The binder covers a largely helical face of its target, a DUF2508 domain-containing protein from Bacillota, where nonpolar and aromatic side chains lie among charged ones, and extends onto the target's C-terminal loop. It is an 80-residue minibinder with two helices. Every structure and binding effect described here is computed, and none has been measured.

Target sequence: MENALSTYIGKLTGRFSGIKNSIKSEDTGRESQEMLECVQKAMTEWCEAEKFFENVSEPELVDYAIFRIEACKKRYMYLLKKAKDMGIKVDL

Starting binder: MAFDDDDDDDDDDLLDMLETMAAARSARDDVFRDRLAEARDLARAGDPAGERLYEAVVRDYRRQFRRSRRAMRRLLRRAQ

Modelled complex:
Amino acid sequence: MENALSTYIGKLTGRFSGIKNSIKSEDTGRESQEMLECVQKAMTEWCEAEKFFENVSEPELVDYAIFRIEACKKRYMYLLKKAKDMGIKVDL
Amino acid sequence: MAFDDDDDDDDDDLLDMLETMAAARSARDDVFRDRLAEARDLARAGDPAGERLYEAVVRDYRRQFRRSRRAMRRLLRRAQ
């Protein structure tokens, strides 16, 4: 089977690219596009931190891997909240 | 589509749904961290159950990754 994390990242990347085309171009569209790209990057970094944890075998690196996952998750959640505070909406 | 669900009363944007999924994941991560700490305590005490608990926690974590991937894939299909 395909690598689940690679498939996950690929789907999100395609979705965010479509969102860029839907944003109003006149107002703060550029800022909104940049914010969504930051959200996508943070999501990717979180997934990479999980992949790192899966490959860690040294006990001291396990602690680092867990801290890295937490940091990436908190940044991702912060950027999601910031995007919502900016009024960005993506209909389901 | 053969029929529509009445899920329209849950008409949220993608960012709201992503936030909800991240919060649920954060709660599960807290549980995993607690179990890893337990495994370390057992290993420090020389208890062979520490290694067994570590292996069980890693196995459960991988299962949660698969579960999260399925939920995200379902959400992305709705957004297309």
């Amino acid at each position: 089977m395909e690598n689940a994390l690679s498939t996950y990242i690929g789907k999100l990347t395609g979705r965010f690219s479509g969102i860029k085309n839907s944003i109003k171009s006149e107002d703060t569209g550029r800022e909104s596009q940049e914010m969504l790209e930051c959200v996508q990057k943070a999501m990717t970094e979180w997934c990479e931190a999980e992949k790192f944890f899966e490959n860690v075998s040294e006990p001291e690196l396990v602690d680092y891997a867990i801290f890295r996952i937490e940091a990436c998750k908190k940044r991702y959640m912060y950027l999601l909240k910031k995007a919502k505070d900016m009024g960005i909406k993506v209909d389901l | 589509m053969a029929f529509d669900d009445d899920d329209d009363d849950d008409d949220d944007d993608l960012l709201d749904m992503l936030e909800t999924m991240a919060a649920a994941r954060s709660a599960r991560d807290d549980v995993f961290r607690d179990r890893l700490a337990e495994a370390r305590d057992l290993a420090r005490a020389g208890d062979p159950a520490g290694e067994r608990l570590y292996e069980a926690v890693v196995r459960d974590y991988r299962r949660q990754f698969r579960r999260s991937r399925r939920a995200m894939r379902r959400l992305l299909r709705r957004a297309q």

Each candidate carries mutations in the binder and is compared with the baseline, the best design up to that point.

Q: Glu19, in the binder's first helix, forms a salt bridge with target Lys84. What does p.Glu19Leu do?

A: Predicted binding is stronger, and this candidate becomes the baseline. Leu19 nestles against target Met77, Leu80, Lys81 and Lys84. Lysine has a long hydrocarbon stem beneath its charge, so this patch is greasier than it sounds, and covering it probably repays the lost salt bridge.

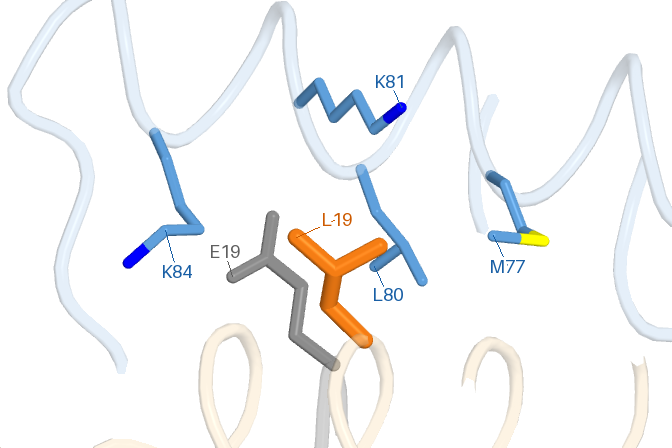
p.Glu19Leu beside target Met77, Leu80, Lys81 and Lys84, with the old side chain gray, the new one orange and target residues blue. The close-ups each come from a single predicted structure, whose polar contacts are dashed; the text follows the consensus of the predictions, so the two can differ.

Q: Leu75, in the binder's second helix, rests against target Leu92. How does p.Leu75Ala fare?

A: The candidate is expected to be a weaker binder and is set aside. Ala75 makes no lasting target contact, and nearby contacts with target Tyr8 and Arg15 also disappear. A methyl group is probably too short to replace the leucine's nonpolar packing.

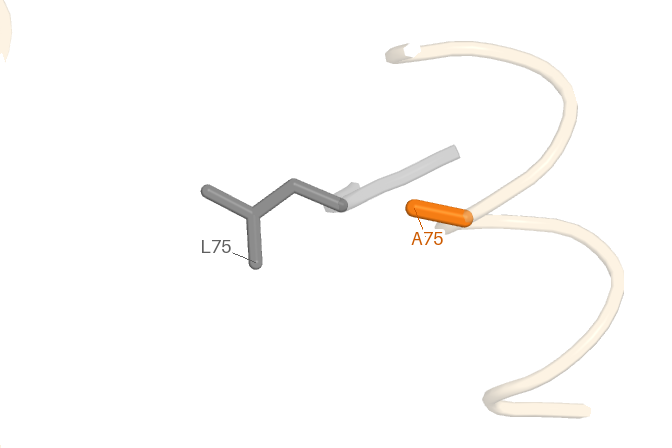
p.Leu75Ala, with the old binder overlaid on the new pose and no target residue near enough to draw.

Q: Binder Arg25 lies against target Trp46 and pairs with Glu50, Arg40 pairs with target Asp63, and Arg73 touches target Ala4 and Tyr8. What follows from p.Arg25Lys/p.Arg40Gln/p.Arg73Gln?

A: Predicted affinity is lower, so the baseline stands. Lys25 keeps both partners and Gln73 touches target Leu5 and Tyr8, but neutral Gln40 loses the salt bridge. That loss is a plausible cause, though the other mutations may contribute.

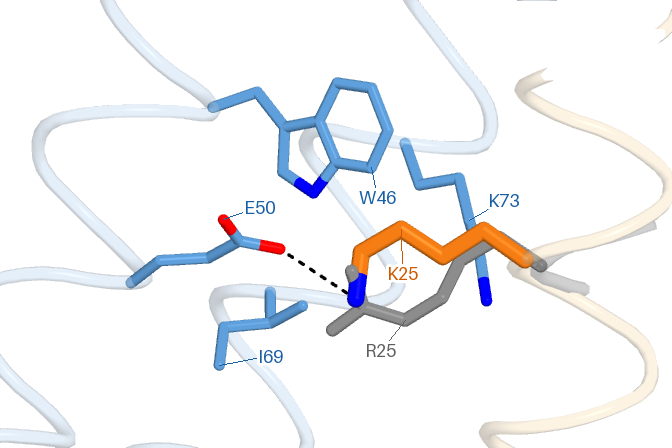
p.Arg25Lys with target Trp46, Glu50, Ile69 and Lys73.

Q: Binder Asp13 touches target Lys89 and hydrogen-bonds to the Val90 backbone, while Val58 grazes target Phe53 and Val62. What about p.Asp13Asn/p.Val58Ser?

A: This pair comes out behind in the prediction and is dropped. Asn13 preserves the aspartate's contacts, and Ser58 only brushes target Phe53. Removing a negative charge near a lysine, or a nonpolar group near a ring, could each be costly.

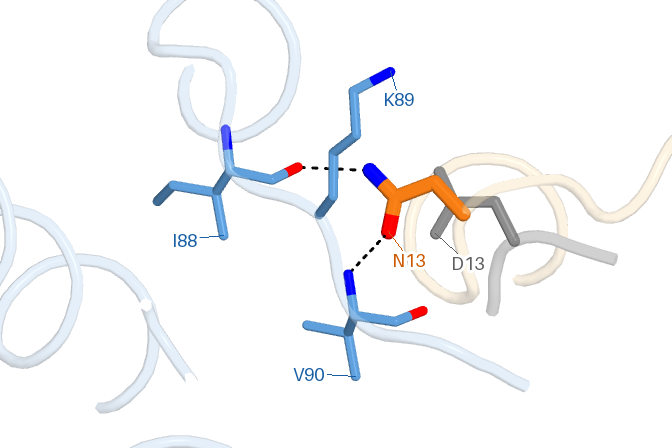
p.Asp13Asn with target Ile88, Lys89 and Val90.

Q: Binder Arg66 has no stable target contact, and Arg69 touches target Leu5. How does p.Arg66Asn/p.Arg69Lys compare?

A: Predicted binding is weaker, leaving the baseline in place. Asn66 remains uninvolved, while Lys69 touches target Ala4 and makes a backbone hydrogen bond with Tyr8. Binder Met72 shifts from target Leu5 to Tyr8. These rearrangements offer no clear explanation.

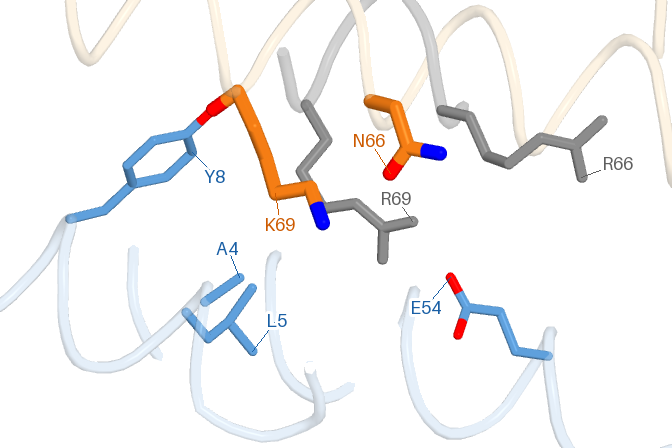
p.Arg66Asn/p.Arg69Lys with target Ala4, Leu5, Tyr8 and Glu54.

Q: Binder Ala23 just reaches target Met77. What is the effect of p.Ala23Met?

A: Predicted affinity is essentially unchanged, and the mutation is not kept. Met23 makes fuller contact with target Met77, while binder Met72 loses target Leu5. The changes may cancel, or the added contact may be worth little.

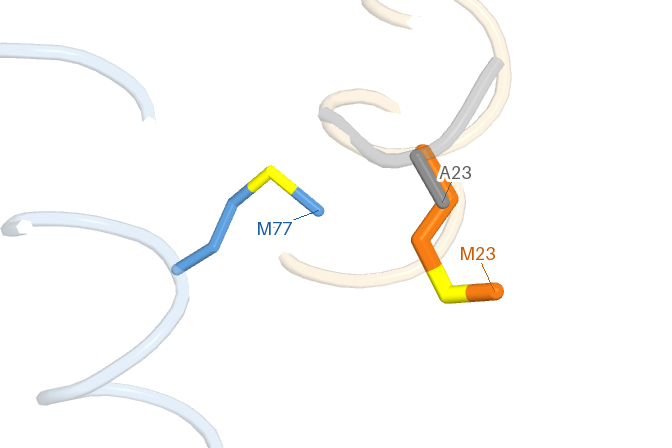
p.Ala23Met beside target Met77.

Q: In the binder's second helix, Tyr61 sits against target Phe53 and Ile66, and Met72 against target Leu5. What does p.Tyr61Trp/p.Met72Gln do?

A: The pair is predicted to stabilize the complex and joins Leu19 in the baseline. Trp61 keeps the tyrosine's partners, Gln72 meets target Met43, and binder Arg62 gains contact with target Glu54. The larger ring may cover its nonpolar patch better, but neither mutation is tested alone.

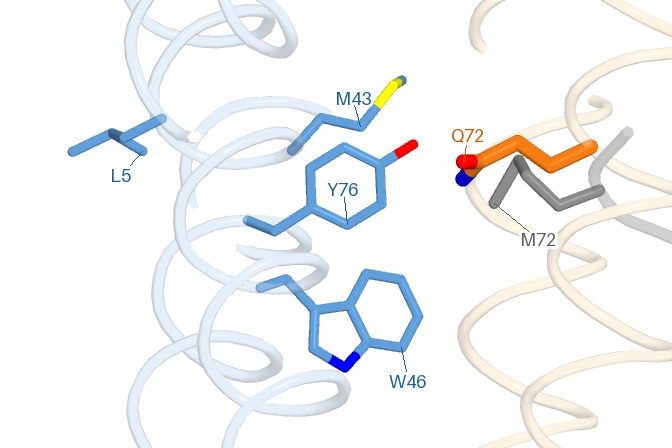
p.Met72Gln with target Leu5, Met43, Trp46 and Tyr76.

Q: Binder Arg25 engages target Trp46 and Glu50, while Asp29 pairs with target Lys73 close to the like-charged Glu70. What happens with p.Arg25Ala/p.Asp29Ser?

A: Predicted binding is much weaker, and both are discarded. Ala25 has only a backbone hydrogen bond with target Lys73, and Ser29 hydrogen-bonds to target Glu70 and Lys73. Relieving the repulsion apparently cannot compensate for losing the salt bridges and the cover over the tryptophan.

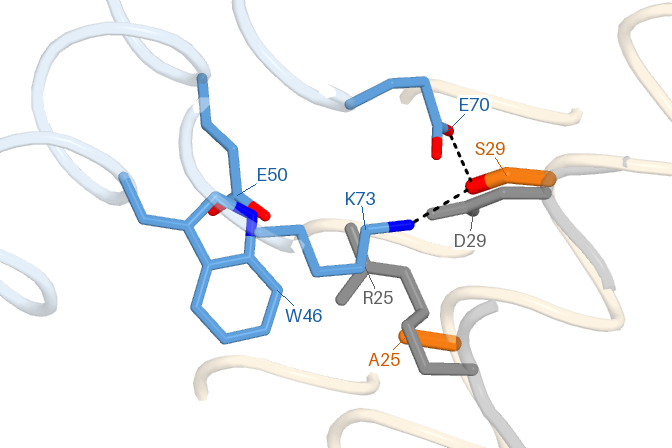
p.Arg25Ala/p.Asp29Ser with target Trp46, Glu50, Glu70 and Lys73.

Q: Asp12, in the binder's opening loop, skims target Val90, Asp91 and Leu92. How does p.Asp12Asn fare?

A: It comes out about level in the prediction, so the baseline keeps Asp12. Asn12 forms a backbone-to-backbone hydrogen bond with target Leu92, but a bond between loop ends may add little when water is a ready alternative partner.

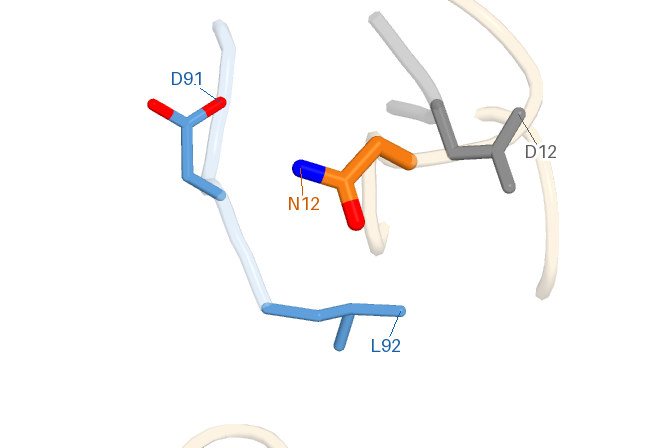
p.Asp12Asn beside target Asp91 and Leu92.

Q: Binder Asp29 pairs with target Lys73, Leu36 grazes target Ile66, and Tyr54 grazes target Pro59 and Val62. What results from p.Asp29Phe/p.Leu36Ile/p.Tyr54Phe?

A: This is expected to be a far weaker binder and is not adopted. Phe29 meets target Ile66 and Ile69, and Ile36 and Phe54 press closer to their neighbors. However, the pose shifts, parting binder Leu18 from target Met43 and Trp61 from target Ile66. The new packing seems to come at the expense of the existing fit.

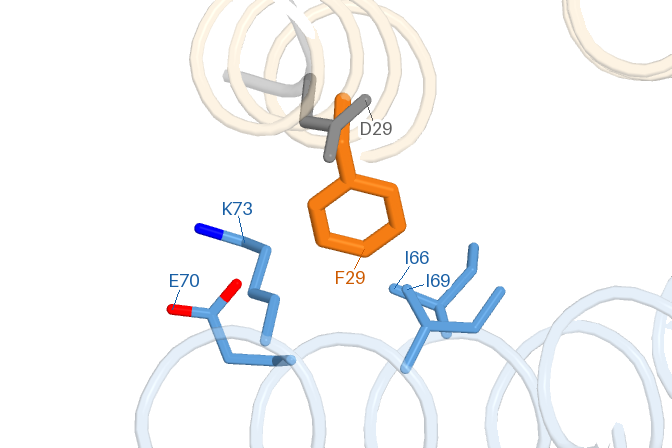
p.Asp29Phe with target Ile66, Ile69, Glu70 and Lys73.

Q: Binder Phe65 lies against target Glu50, Phe53 and Ile69, while Asp12 and Ala79 both skim the target's C-terminal loop. What about p.Asp12Met/p.Phe65Tyr/p.Ala79His?

A: Predicted affinity falls, and the baseline holds. Met12 only brushes target Leu92, and Tyr65 keeps the same partners. His79 makes a backbone hydrogen bond with target Arg15 and touches Leu92, which binder Leu75 loses. Histidine may displace the leucine, or the tyrosine hydroxyl may be poorly accommodated.

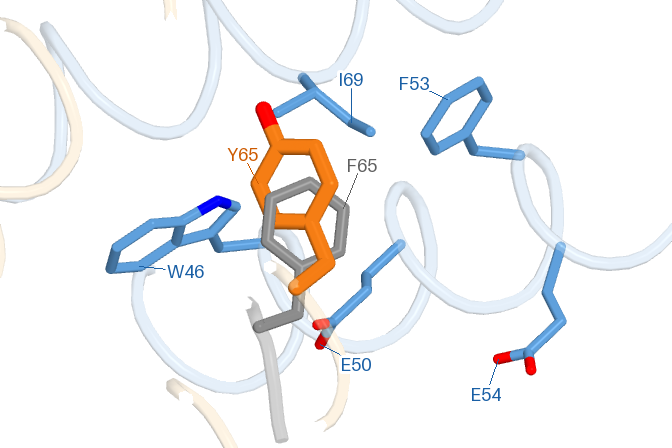
p.Phe65Tyr with target Trp46, Glu50, Phe53, Glu54 and Ile69.

Q: Binder Phe65 contacts target Glu50, Phe53 and Ile69, and Gln72 contacts target Met43. What does p.Phe65Pro/p.Gln72Met do?

A: It is predicted to destabilize the complex greatly and is dropped. Met72 still touches target Met43, but Pro65 makes no lasting contact, and binder Leu75 loses target Leu92. Proline is the likelier cause, since it removes the aromatic ring and lacks the backbone NH that a helix needs.

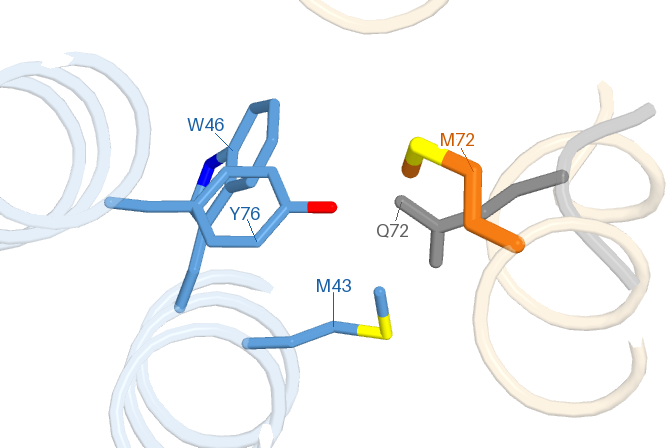
p.Gln72Met with target Met43, Trp46 and Tyr76.

Q: Binder Asp12 skims the target's C-terminal loop, Arg40 pairs with target Asp63, and Ser68 has no stable target contact. How does p.Asp12Asn/p.Arg40Lys/p.Ser68Gly compare?

A: It comes out ahead in the prediction, and all three enter the baseline. Asn12 again bonds to the target Leu92 backbone, Lys40 preserves the salt bridge, and Gly68 makes no steady contact. Binder Ser26 gains a hydrogen bond to target Lys73, and Arg69 reaches target Cys47. Since Asn12 alone makes little difference, the gain probably involves the other mutations, perhaps through a subtle settling of the helices.

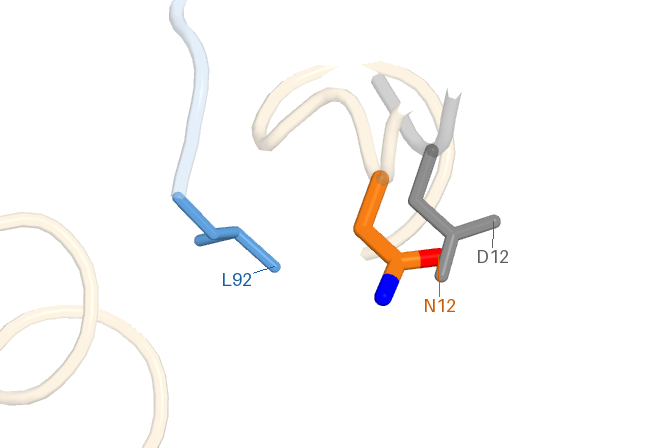
p.Asp12Asn beside target Leu92.

Q: Binder Leu14 touches target Phe16, Val90 and Leu92, Ala22 sits against target Trp46, Tyr76 and Met77, and Tyr54 grazes target Pro59 and Val62. What follows from p.Leu14Ala/p.Ala22Tyr/p.Tyr54Glu?

A: Predicted affinity is far lower, so none is retained. Ala14 keeps its backbone bond to target Val90 but trades Phe16 for Leu12. Tyr22 touches only target Tyr76, Glu54 makes no stable contact, and binder Leu18 loses target Met43. Tyrosine may be too bulky for the alanine's niche, though lost packing at 14 could also matter.

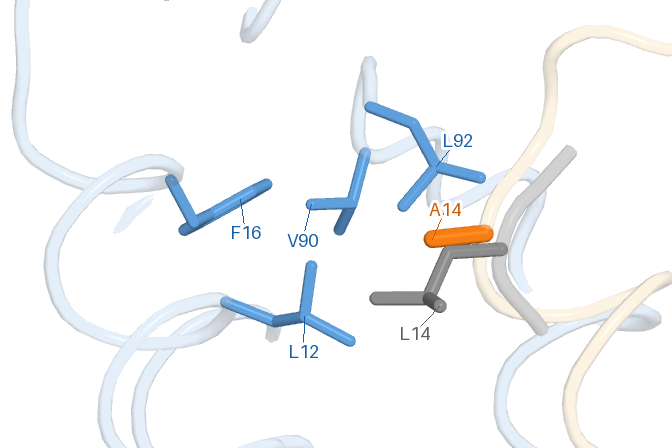
p.Leu14Ala with target Leu12, Phe16, Val90 and Leu92.

Q: Binder Gln72 touches target Met43, and Ala79 makes a backbone hydrogen bond with target Arg15. What is the effect of p.Gln72Leu/p.Ala79Glu?

A: The candidate is expected to be a weaker binder, and the baseline stays. Leu72 keeps target Met43, but Glu79 makes no lasting contact, and binder Leu75 loses target Leu92. Loosening at the end of the second helix is a possible cause.

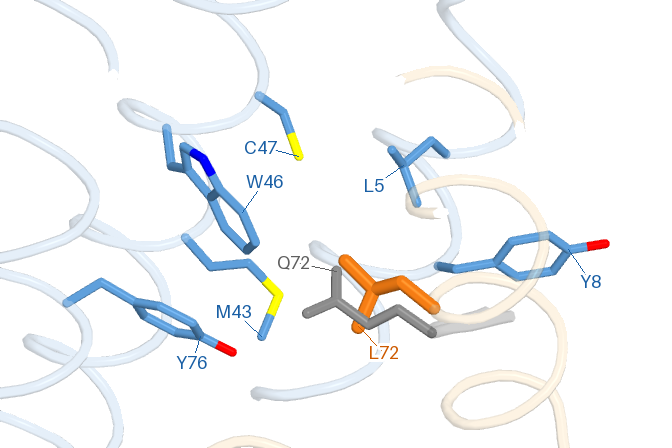
p.Gln72Leu with target Leu5, Tyr8, Met43, Trp46, Cys47 and Tyr76.

Q: Binder Asp16 forms a salt bridge with target Lys84, and Arg77 brushes target Lys11. How does p.Asp16Gln/p.Arg77Glu fare?

A: Predicted binding is about the same, and neither is carried forward. Gln16 hydrogen-bonds to target Lys84, Glu77 has no steady partner, and binder Leu75 loses target Leu92. Binder Asp13 takes over the salt bridge, which may explain the tolerance.

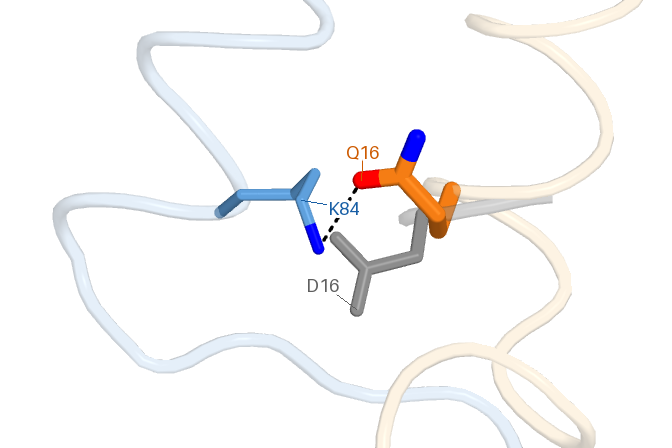
p.Asp16Gln beside target Lys84.

Q: Binder Met17 rests against target Leu92, and Leu18 against target Met43 and Leu80. What happens with p.Met17Tyr/p.Leu18Lys?

A: Predicted binding is much weaker, and the pair is set aside. Tyr17 makes no stable contact and Lys18 keeps only target Leu80. The pose shifts, and binder Asn12 and Asp13 lose their hydrogen bonds to the target's C-terminal loop. Placing a charge among nonpolar side chains is probably costly, although the tyrosine may share responsibility.

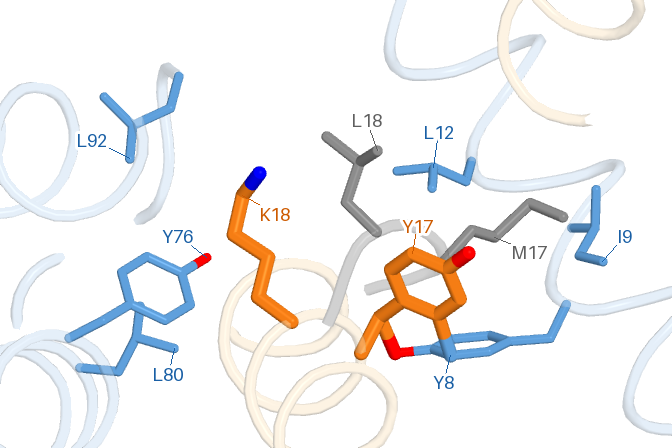
p.Met17Tyr/p.Leu18Lys, with the old binder overlaid on the new pose, among target Tyr8, Ile9, Leu12, Tyr76, Leu80 and Leu92.

Q: Binder Ala22 sits against target Trp46, Tyr76 and Met77, Tyr54 grazes target Pro59 and Val62, and Gln80 touches target Lys11. What does p.Ala22Phe/p.Tyr54Phe/p.Gln80Arg do?

A: It comes out far behind in the prediction and is discarded. The binder cannot be placed reliably, so no new contacts can be described. Crowding at 22 would fit the earlier Tyr22 result, but both candidates also change position 54, leaving the cause uncertain.

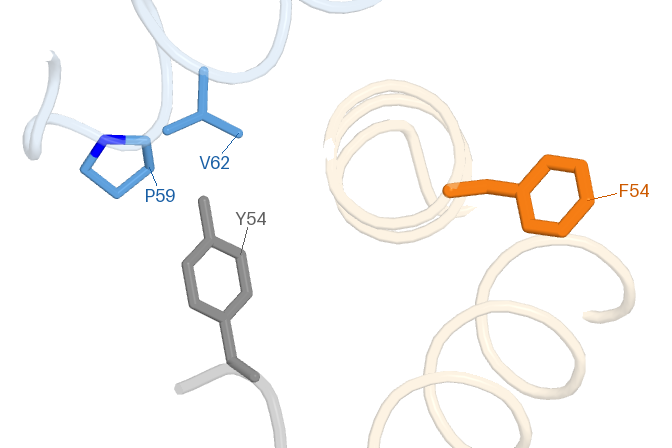
p.Tyr54Phe, overlaid on the earlier design's pose, with target Pro59 and Val62.

Q: Binder Leu14 touches target Phe16, Val90 and Leu92 and bonds to the Val90 backbone. Arg62 hydrogen-bonds to the backbone of target Phe53 and Val56, and Arg78 brushes target Leu92. What about p.Leu14Ile/p.Arg62Lys/p.Arg78Glu?

A: Predicted affinity is lower, and the baseline is unchanged. Lys62 bonds to the backbone of target Glu54 and Val56, and Glu78 has no steady contact. Ile14 loses target Phe16 and the Val90 backbone bond, while binder Asn12 and Asp13 also release that loop. Isoleucine branches close to the backbone and may disturb this pairing.

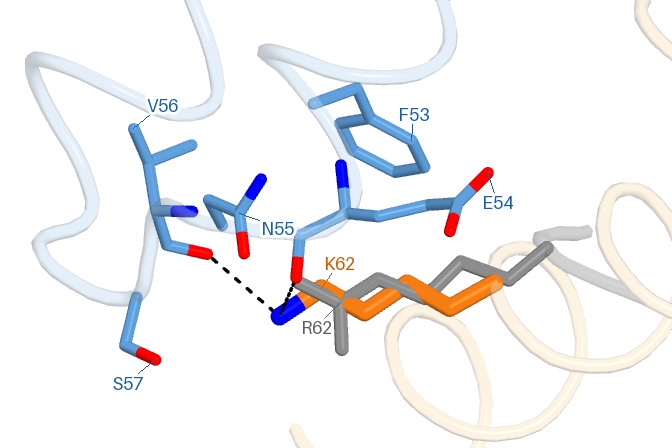
p.Arg62Lys with target Phe53, Glu54, Asn55, Val56 and Ser57.

The best design overall carries p.Asp12Asn/p.Glu19Leu/p.Arg40Lys/p.Tyr61Trp/p.Ser68Gly/p.Met72Gln. Its predicted binding is much stronger than the starting binder's, and its interface is modelled with confidence.

Final binder: MAFDDDDDDDDNDLLDMLLTMAAARSARDDVFRDRLAEAKDLARAGDPAGERLYEAVVRDWRRQFRRGRRAQRRLLRRAQ

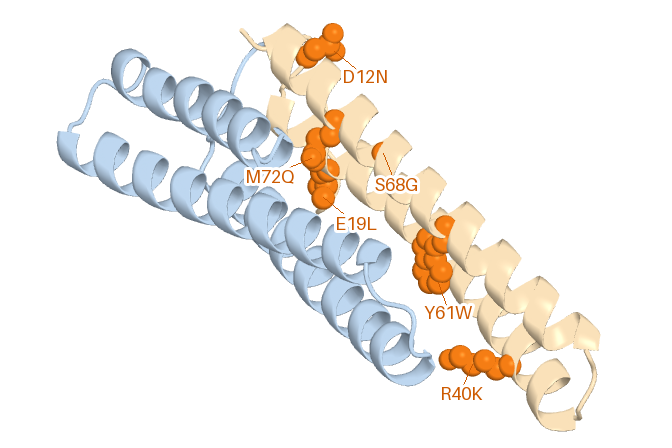
The whole final complex, with the target pale blue, the binder pale orange and side chains that differ from the start as orange spheres.

The predictions favor nonpolar side chains where the binder's first helix meets target Phe16, Met43, Met77, Leu80 and Leu92: leucine at 14, 18 and 19, and methionine at 17, with a small alanine at 22. On the second helix they favor aromatic rings at 61 and 65 against target Phe53, and leucine at 75 against target Leu92. Only the preferences at 19 and 75 rest on single mutations, so the others are less certain.

Around this packing, the favored design has complementary charges: a positive residue at 25 for target Glu50, aspartate at 29 for target Lys73, and a positive residue at 40 for target Asp63. Binder residues 12 to 14 hydrogen-bond to the backbone of the target's C-terminal loop, while positions 12, 16 and 23 appear to tolerate some side-chain change.

The predictions argue against bulky rings at 22, charge at 18, proline at 65, shortening Leu75, and removing the salt bridges at 25, 29 and 40. They favor extra nonpolar contact where it fits the existing pose, as it does at 19.